Mutations in a minibinder directed at acyl-coenzyme A thioesterase THEM4

A methionine on an accessible β-strand marks the binding site on the target, acyl-coenzyme A thioesterase THEM4 from Bacteria candidate phyla. It offers a 64-residue minibinder both a flexible, nonpolar side chain to pack against and a backbone to pair with. All structures and binding outcomes described here are computer predictions, not measurements.

Target sequence: MRRSTDNYCFACGGENPIGLRLKIEERDGGSYFQTTLPREYQGWSDLIHGGIVCTLLDEVMVWAASLKGIDTVTAEITVRFKNPTPVGSSLVGKGRITGMRGKVIFTEGELFADDQIVALGRAKLVRI

Starting binder sequence: DEYTVSDVQLEIIKELYKKYPDDDTVVFFKPEEDDKTITYNVFVYDEDGNLIEAYTVTRPKKKQ

A model of the two together, with the target as the first chain:
């Protein structure tokens, strides 16, 4: 099964009315985005929901492969939260391919808020 | 998409799939970069954890 965007993806789909609408691009051999998220995505007051942080990392890590034409589905994601993610902060996400075994692509991701690391991701993506 | 054909890491991945088509090897990429270059350090291990191949590819960075 090939992963395709129909513009309704919650993370990067431009037509999803409640989506994050990330614009992910290639930088330095990896994936990159910059965005700001409003209070609609908060968990605790003034903080972006941890699940949204996970979504940001999953998407940027999947795009590290997708930008190279490698279609995958996420089999495992691990997220380590380092600092709170304030609503309205300037969010920068970065992803890269770190290894492979058979059909499994290993990736890592980083999320920054106002230049401070807030979360680290690792994923096992299965090539389809 | 044709953009992905010229990607250096993708070319390395394609060659590794040809050389190690099964799931009996584990490959790690250790990127290094400075202002002018990005380097892909490639390490291939067998099932027993022995390093069976290592090599380096360095590419100039494109201006931003």
């Amino acid at each position: 099964m090939r992963r395709s965007t129909d513009n309704y993806c919650f993370a990067c789909g431009g037509e999803n009315p409640i989506g994050l609408r990330l614009k992910i691009e290639e930088r330095d051999g990896g994936s990159y985005f910059q965005t700001t998220l409003p209070r609609e995505y908060q968990g605790w007051s003034d903080l972006i929901h941890g699940g949204i942080v996970c979504t940001l990392l999953d998407e940027v890590m999947v795009w590290a492969a997708s930008l190279k034409g490698i279609d995958t589905v996420t089999a495992e994601i691990t997220v380590r939260f380092k600092n709170p993610t304030p609503v309205g902060s300037s969010l920068v996400g970065k992803g890269r391919i770190t290894g492979m075994r058979g059909k499994v692509i290993f990736t890592e991701g980083e999320l920054f808020a106002d230049d401070q690391i807030v979360a680290l991701g690792r994923a096992k993506l299965v090539r389809i | 998409d044709e953009y992905t054909v010229s990607d250096v890491q993708l070319e390395i991945i394609k060659e590794l799939y040809k050389k190690y088509p099964d799931d009996d090897t584990v490959v790690f990429f250790k990127p290094e970069e400075d202002d002018k270059t990005i380097t892909y350090n490639v390490f291939v291990y067998d099932e027993d954890g022995n390093l069976i191949e290592a090599y380096t590819v360095t590419r100039p960075k494109k201006k931003q």

The methionine is target M100. In the starting design, the binder's first strand runs alongside it, with backbone hydrogen bonds from binder V27 to target M100 and from binder F29 to target T98. The binder's first helix lies across target K68, I97 and M100. Each mutant is made from and compared with the reference, the best design so far, which is initially the starting design.

(1) The first mutant combines I13T and I38V. Binder I13, on the helix, rests against target I97 and M100, while I38, on the second strand, only grazes target D28. Introduced into the reference, the pair produces a predicted loss in binding. The mutant cannot be placed reliably on the target. A short, polar threonine probably suits the nonpolar patch less well than isoleucine, although the two mutations are not tested separately.

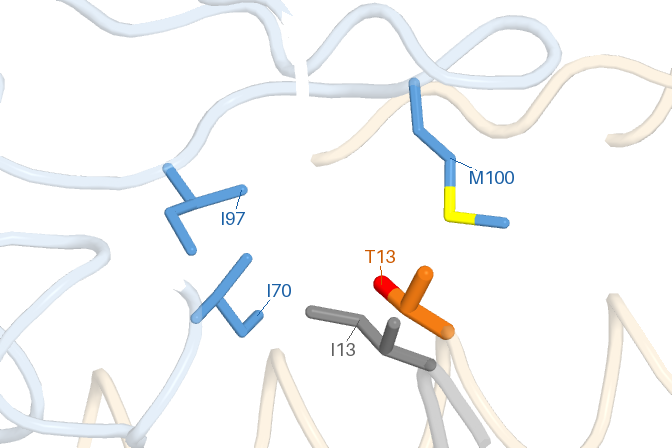
I13T laid onto the earlier design's pose near target I70, I97 and M100, with the old side chain gray, the new one orange and target residues blue. In every panel, a dashed line is a polar contact in that particular model; the text goes by what most predictions agree on, which may be fewer bonds.

(2) D23E and V27F are made together. Binder D23, in a loop, has a backbone hydrogen bond with target R101, and V27 meets target M100 through both backbone pairing and packing. The modelled affinity conferred by these mutations trails that of the reference. No dependable binding geometry emerges. A phenyl ring may be too bulky beside target M100 for the strands to pair, but the longer loop side chain could also contribute.

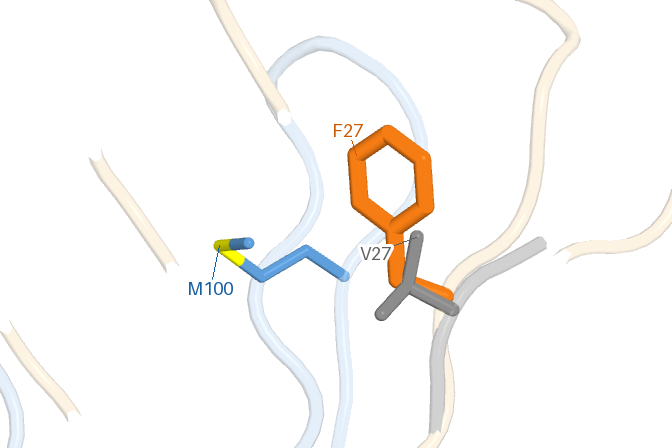
V27F beside target M100.

(3) T4H alters a loop residue near the binder's N-terminus that has no lasting contact with the target. The call for this mutation is that predicted binding is down. The mutant's position on the target is uncertain, and the contacts do not explain the loss.

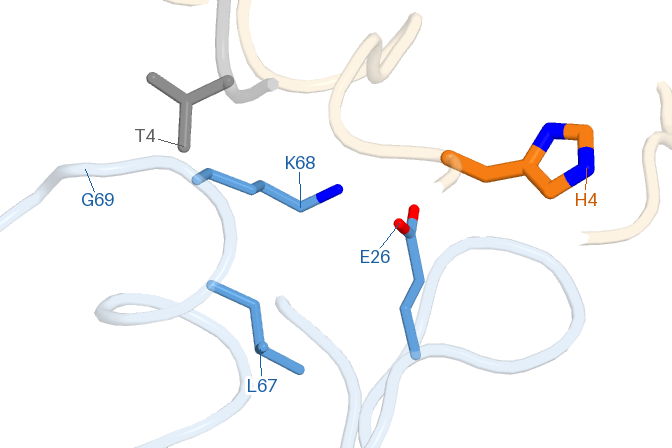
T4H laid onto the earlier design's pose, with target E26, L67, K68 and G69.

(4) This mutant carries P31E and Y40L. Binder P31, on the first strand, leans on target R96, and Y40, on the second, brushes target G29. Introducing both is expected to leave binding about the same, so the starting design remains the reference. E31 makes marginal contact with target D28, and L40 has no regular partner. The helix gains contacts from V5 to target G29 and from S6 to target E26. Binder D7 loses its salt bridge with target K68 but escapes the like charge of target E26, and Q9 loses its hydrogen bond to target I97. These changes may roughly cancel.

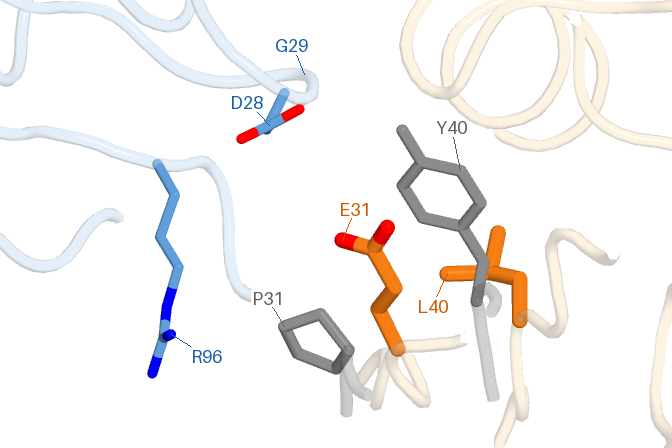
P31E and Y40L with target D28, G29 and R96.

(5) Y17W changes a helix residue that packs against target M100 and R127 and hydrogen bonds to the backbone of target G102. The binder bearing Y17W far outperforms the reference in predicted binding and becomes the new reference. W17 keeps those interactions and also reaches target I70. The indole probably suits this spot because it covers more nonpolar surface while still providing a hydrogen bond donor. Elsewhere, binder V5 meets target D28 and G29, and S6 hydrogen bonds to target E26. Binder D7 and E33 no longer sit near the acidic target residues E26 and D28, which may help, although the salt bridge from D7 to target K68 is lost.

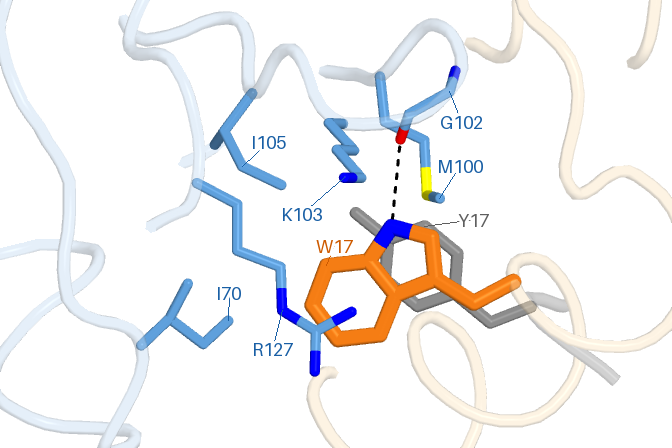
Y17W among target I70, M100, G102, K103, I105 and R127.

(6) V27E places a carboxylate at the binder strand position that pairs with and packs against target M100. In the reference, which now carries W17, it produces a large loss in computed binding. The prediction settles on no reliable complex. Holding a charged group against the methionine would cost it its surrounding water, and this may disrupt the strand pairing.

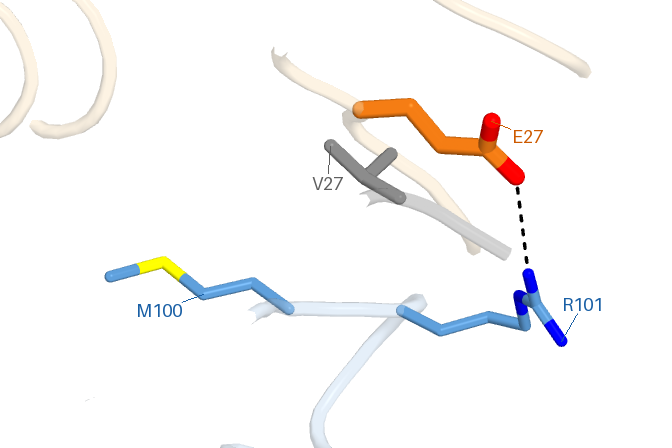
V27E beside target M100 and R101.

(7) W17N replaces the tryptophan that covers target I70, M100 and R127 and bonds to the backbone of target G102. The predicted affinity conferred by asparagine falls far below that of the reference, and the binding mode is unresolved. Asparagine can donate a hydrogen bond, but it probably lacks the reach and broad packing face that an aromatic ring supplies here.

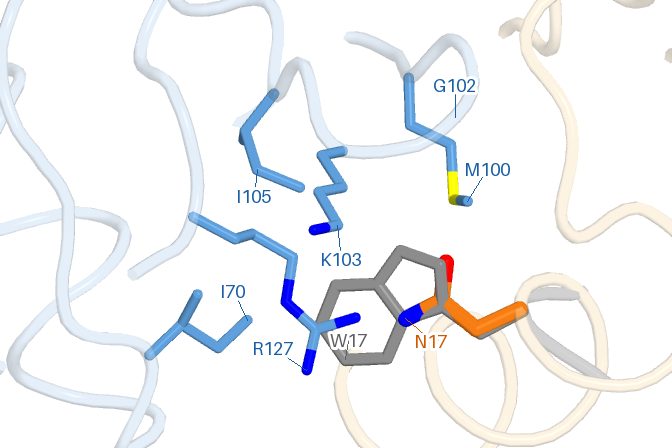
W17N among target I70, M100, G102, K103, I105 and R127.

(8) D22L exchanges an acidic loop residue, in only glancing contact with target G102, for a nonpolar one. Modelled binding is sharply down. L22 finds no consistent partner, and binder V26 loses the packing it has on target F106 in the reference. Direct contacts explain little of so large a loss. Aspartate often stabilizes turns, so it may help shape the loop leading into the binder's first strand.

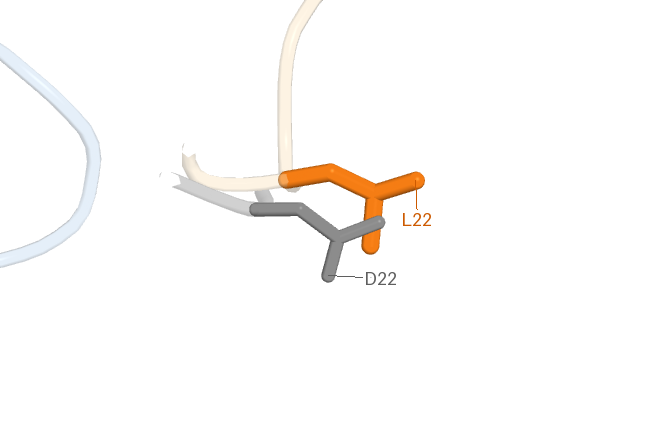
D22L, with no target residue close enough to be drawn.

(9) V27A and F28W change neighbors on the binder's first strand. V27 pairs with and packs against target M100, while F28 rests on target F106. Introducing the two is predicted to raise binding, and both are carried forward in the new reference. A27 keeps the backbone hydrogen bond but gives up the packing. W28 extends over target T98 and G99 as well as F106, and binder D23 now packs against target R101. The larger ring plausibly fills the space above the glycine, though this mutant alone cannot divide the credit between the mutations.

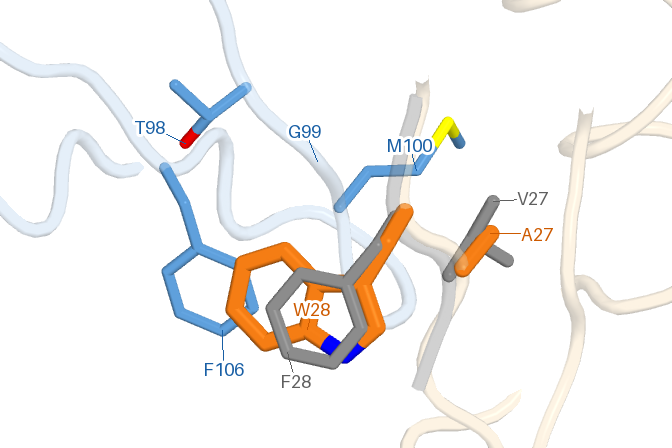
V27A and F28W with target T98, G99, M100 and F106.

(10) I13M alters the helix residue that, in the current reference, touches target I70, I97 and M100. The binder bearing I13M outperforms the reference in computed binding and takes its place. M13 retains those partners and adds target I105, which binder W17 now contacts too. A longer, unbranched side chain appears to reach further into the nonpolar patch than isoleucine does.

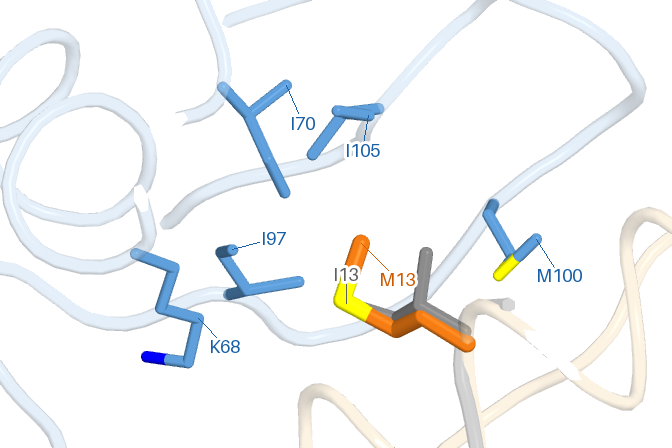
I13M among target K68, I70, I97, M100 and I105.

(11) M13V substitutes valine for the methionine lying against target I70, I97, M100 and I105. Introduced into the reference, it produces a large predicted loss in binding. V13 reaches only target M100. Binder W17 loses target I105, and Q9 gives up its packing and hydrogen bond with target I97 and touches target G29 instead. A short, β-branched residue probably leaves the patch underfilled, consistent with the earlier mutant containing threonine here.

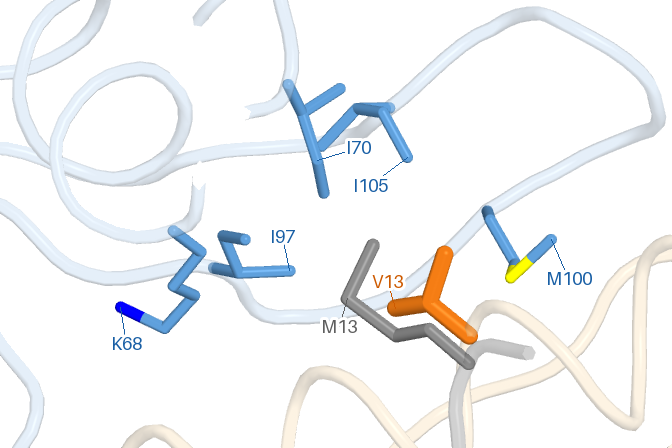
M13V among target K68, I70, I97, M100 and I105.

(12) V26T swaps a methyl group for a hydroxyl at a binder strand position that packs against target R101 and F106. The expected affinity roughly equals that of the reference, which keeps valine. T26 stays against target R101 but no longer packs on F106. The similar shape of threonine seems sufficient, and the result suggests that losing this same contact does not alone account for the effect of D22L.

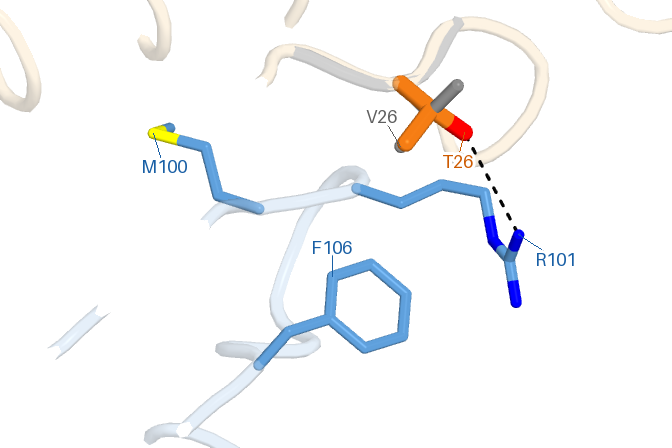
V26T with target M100, R101 and F106.

(13) V5T is combined with F29L. Binder V5, early in the helix, touches target D28 and G29. F29 lies along target I97, T98, G99 and M100 and pairs with the backbone of target T98. For this pair, predicted binding is steeply down. T5 keeps the contacts of valine, whereas L29 retains only the backbone hydrogen bond, and binder Q9 stops packing against target I97. Loss of the flat ring over the target strand is the likelier cause, although an effect of V5T is not excluded.

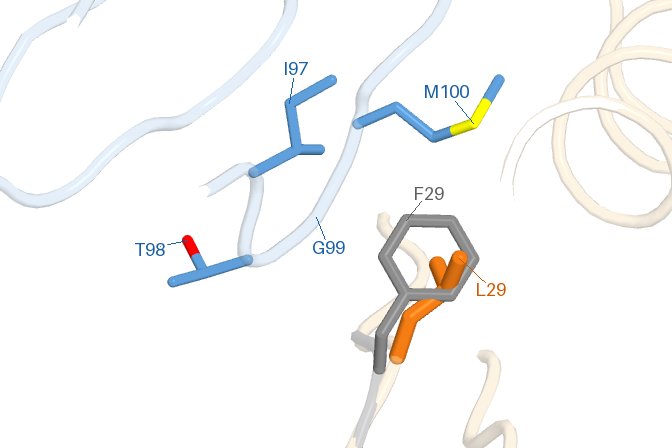
F29L beside target I97, T98, G99 and M100.

(14) Q9H and W17F both fall on the helix. Binder Q9 packs against target K68 and I97, hydrogen bonding to the former and to the backbone of the latter. W17 covers target I70, M100, I105 and R127 and bonds to the backbone of target G102. Introducing the two is expected to lower binding. H9 keeps the packing without the hydrogen bonds, and F17, whose ring has no donor, loses both the G102 bond and contact with target I70. A new salt bridge from binder K61 to target D28 apparently does not compensate. Either mutation, or both, may be responsible.

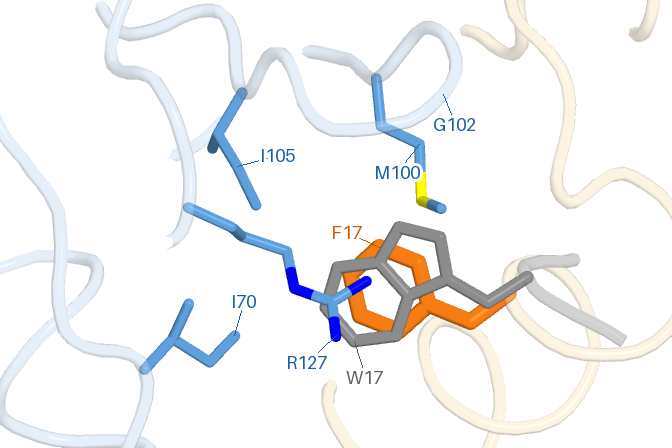
W17F among target I70, M100, G102, I105 and R127.

(15) P31K replaces a proline of the binder's first strand that has no persistent target contact in the current reference. The binder bearing P31K greatly underperforms the reference in modelled binding, and no trustworthy arrangement of the complex is found. The contacts offer no explanation. Glutamate at this position is tolerated alongside Y40L in the starting design, so a strict need for proline cannot be inferred.

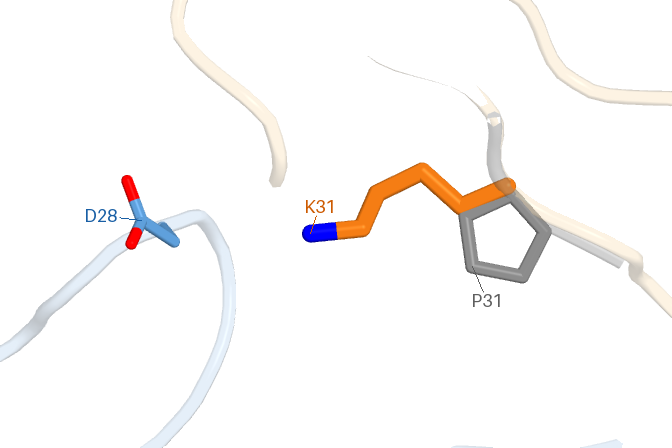
P31K laid onto the earlier design's pose, near target D28.

(16) F29W enlarges the binder ring that lies along target I97 through M100, at the position paired with target T98. Placed in the reference, it produces a large loss in predicted binding. W29 keeps the same partners, but the helix contacts change: binder Q9 loses its packing and hydrogen bond with target I97 and meets target G29, while L10 loses target I70. The indole may crowd the helix away from its position. Together with the leucine mutant, this suggests a space closely matched to phenylalanine.

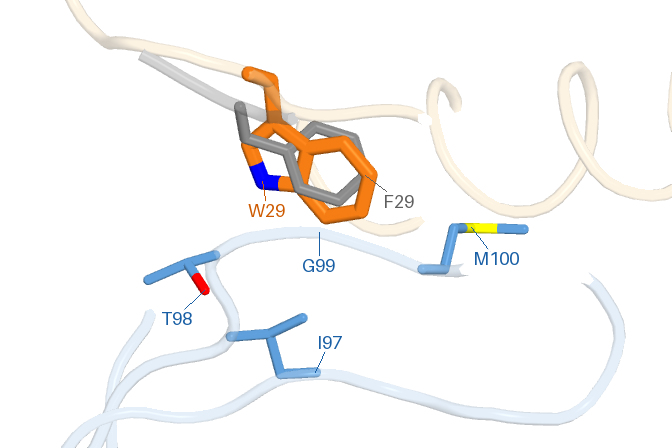
F29W beside target I97, T98, G99 and M100.

(17) W28F restores the starting residue where tryptophan spans target T98, G99 and F106, leaving binder A27 in place. The computed affinity conferred by this reversion trails that of the reference. F28 touches only target F106. This mutant isolates position 28 and supports a contribution from tryptophan to the gain in mutant 9, probably through its wider coverage of the target strand.

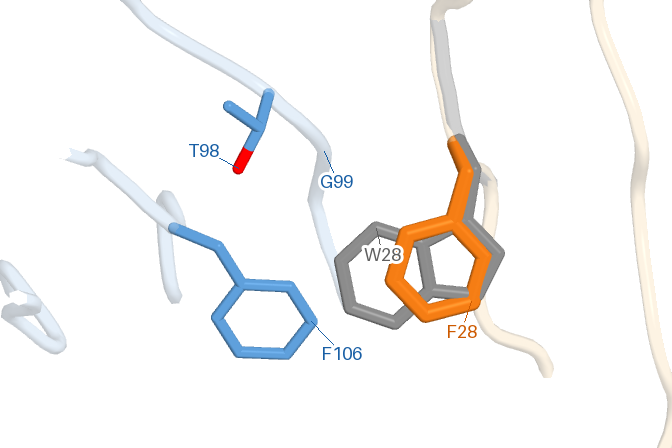
W28F with target T98, G99 and F106.

(18) V26T is paired with K30E. Binder V26 packs against target R101 and F106, and K30, on the same strand, has no stable contact with the target. Introducing both is predicted to leave binding essentially intact, and the reference is unchanged. T26 only skims target M100, R101 and F106, and E30 remains unengaged. The charge reversal is probably tolerated because that side chain lies outside the interface.

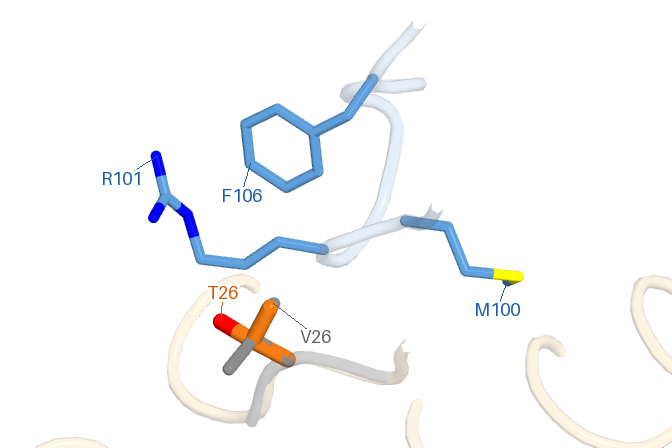
V26T near target M100, R101 and F106.

The best design overall is mutant 10, which carries I13M, Y17W, V27A and F28W. Its predicted binding is far better than that of the starting design, and its interface is modelled with confidence.

Final binder sequence: DEYTVSDVQLEIMKELWKKYPDDDTVAWFKPEEDDKTITYNVFVYDEDGNLIEAYTVTRPKKKQ

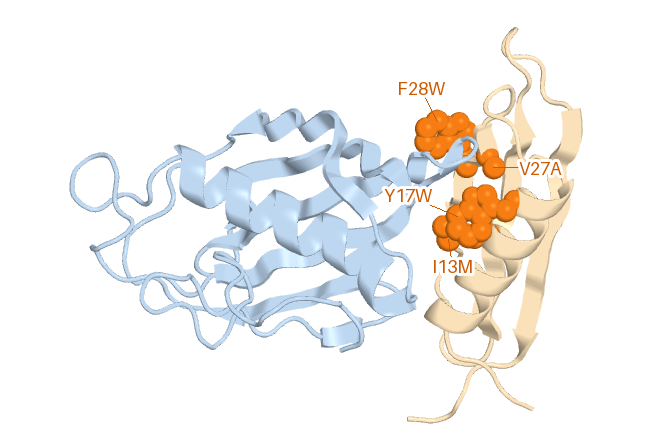
The whole final complex, with the target pale blue, the binder pale orange and the side chains that differ from the start shown as orange spheres.

The predictions favor a binder that pairs a strand with the backbone of target T98 and M100 and lays a helix over the nonpolar patch formed by target I70, I97, M100 and I105. On the binder's helix, they favor a long, flexible methionine at position 13 and a tryptophan at 17, which combines broad packing with a hydrogen bond to target G102. Glutamine at 9 links target K68 and I97, supported by contacts from binder V5, S6, L10 and L16. On the binder's strand, the preferred pattern is a small, uncharged residue at 27, tryptophan at 28 against target G99 and F106, and phenylalanine at 29. Position 26 accepts valine or threonine.

The predictions disfavor short side chains at binder positions 13 and 17, a carboxylate at 27 and tryptophan at 29. Phenylalanine at 27 and leucine at 29 also appear unfavorable, though each is seen only with a second mutation. Binder T4, D22 and P31 are best retained, since replacing them can lower predicted binding even where they make little or no contact with the target.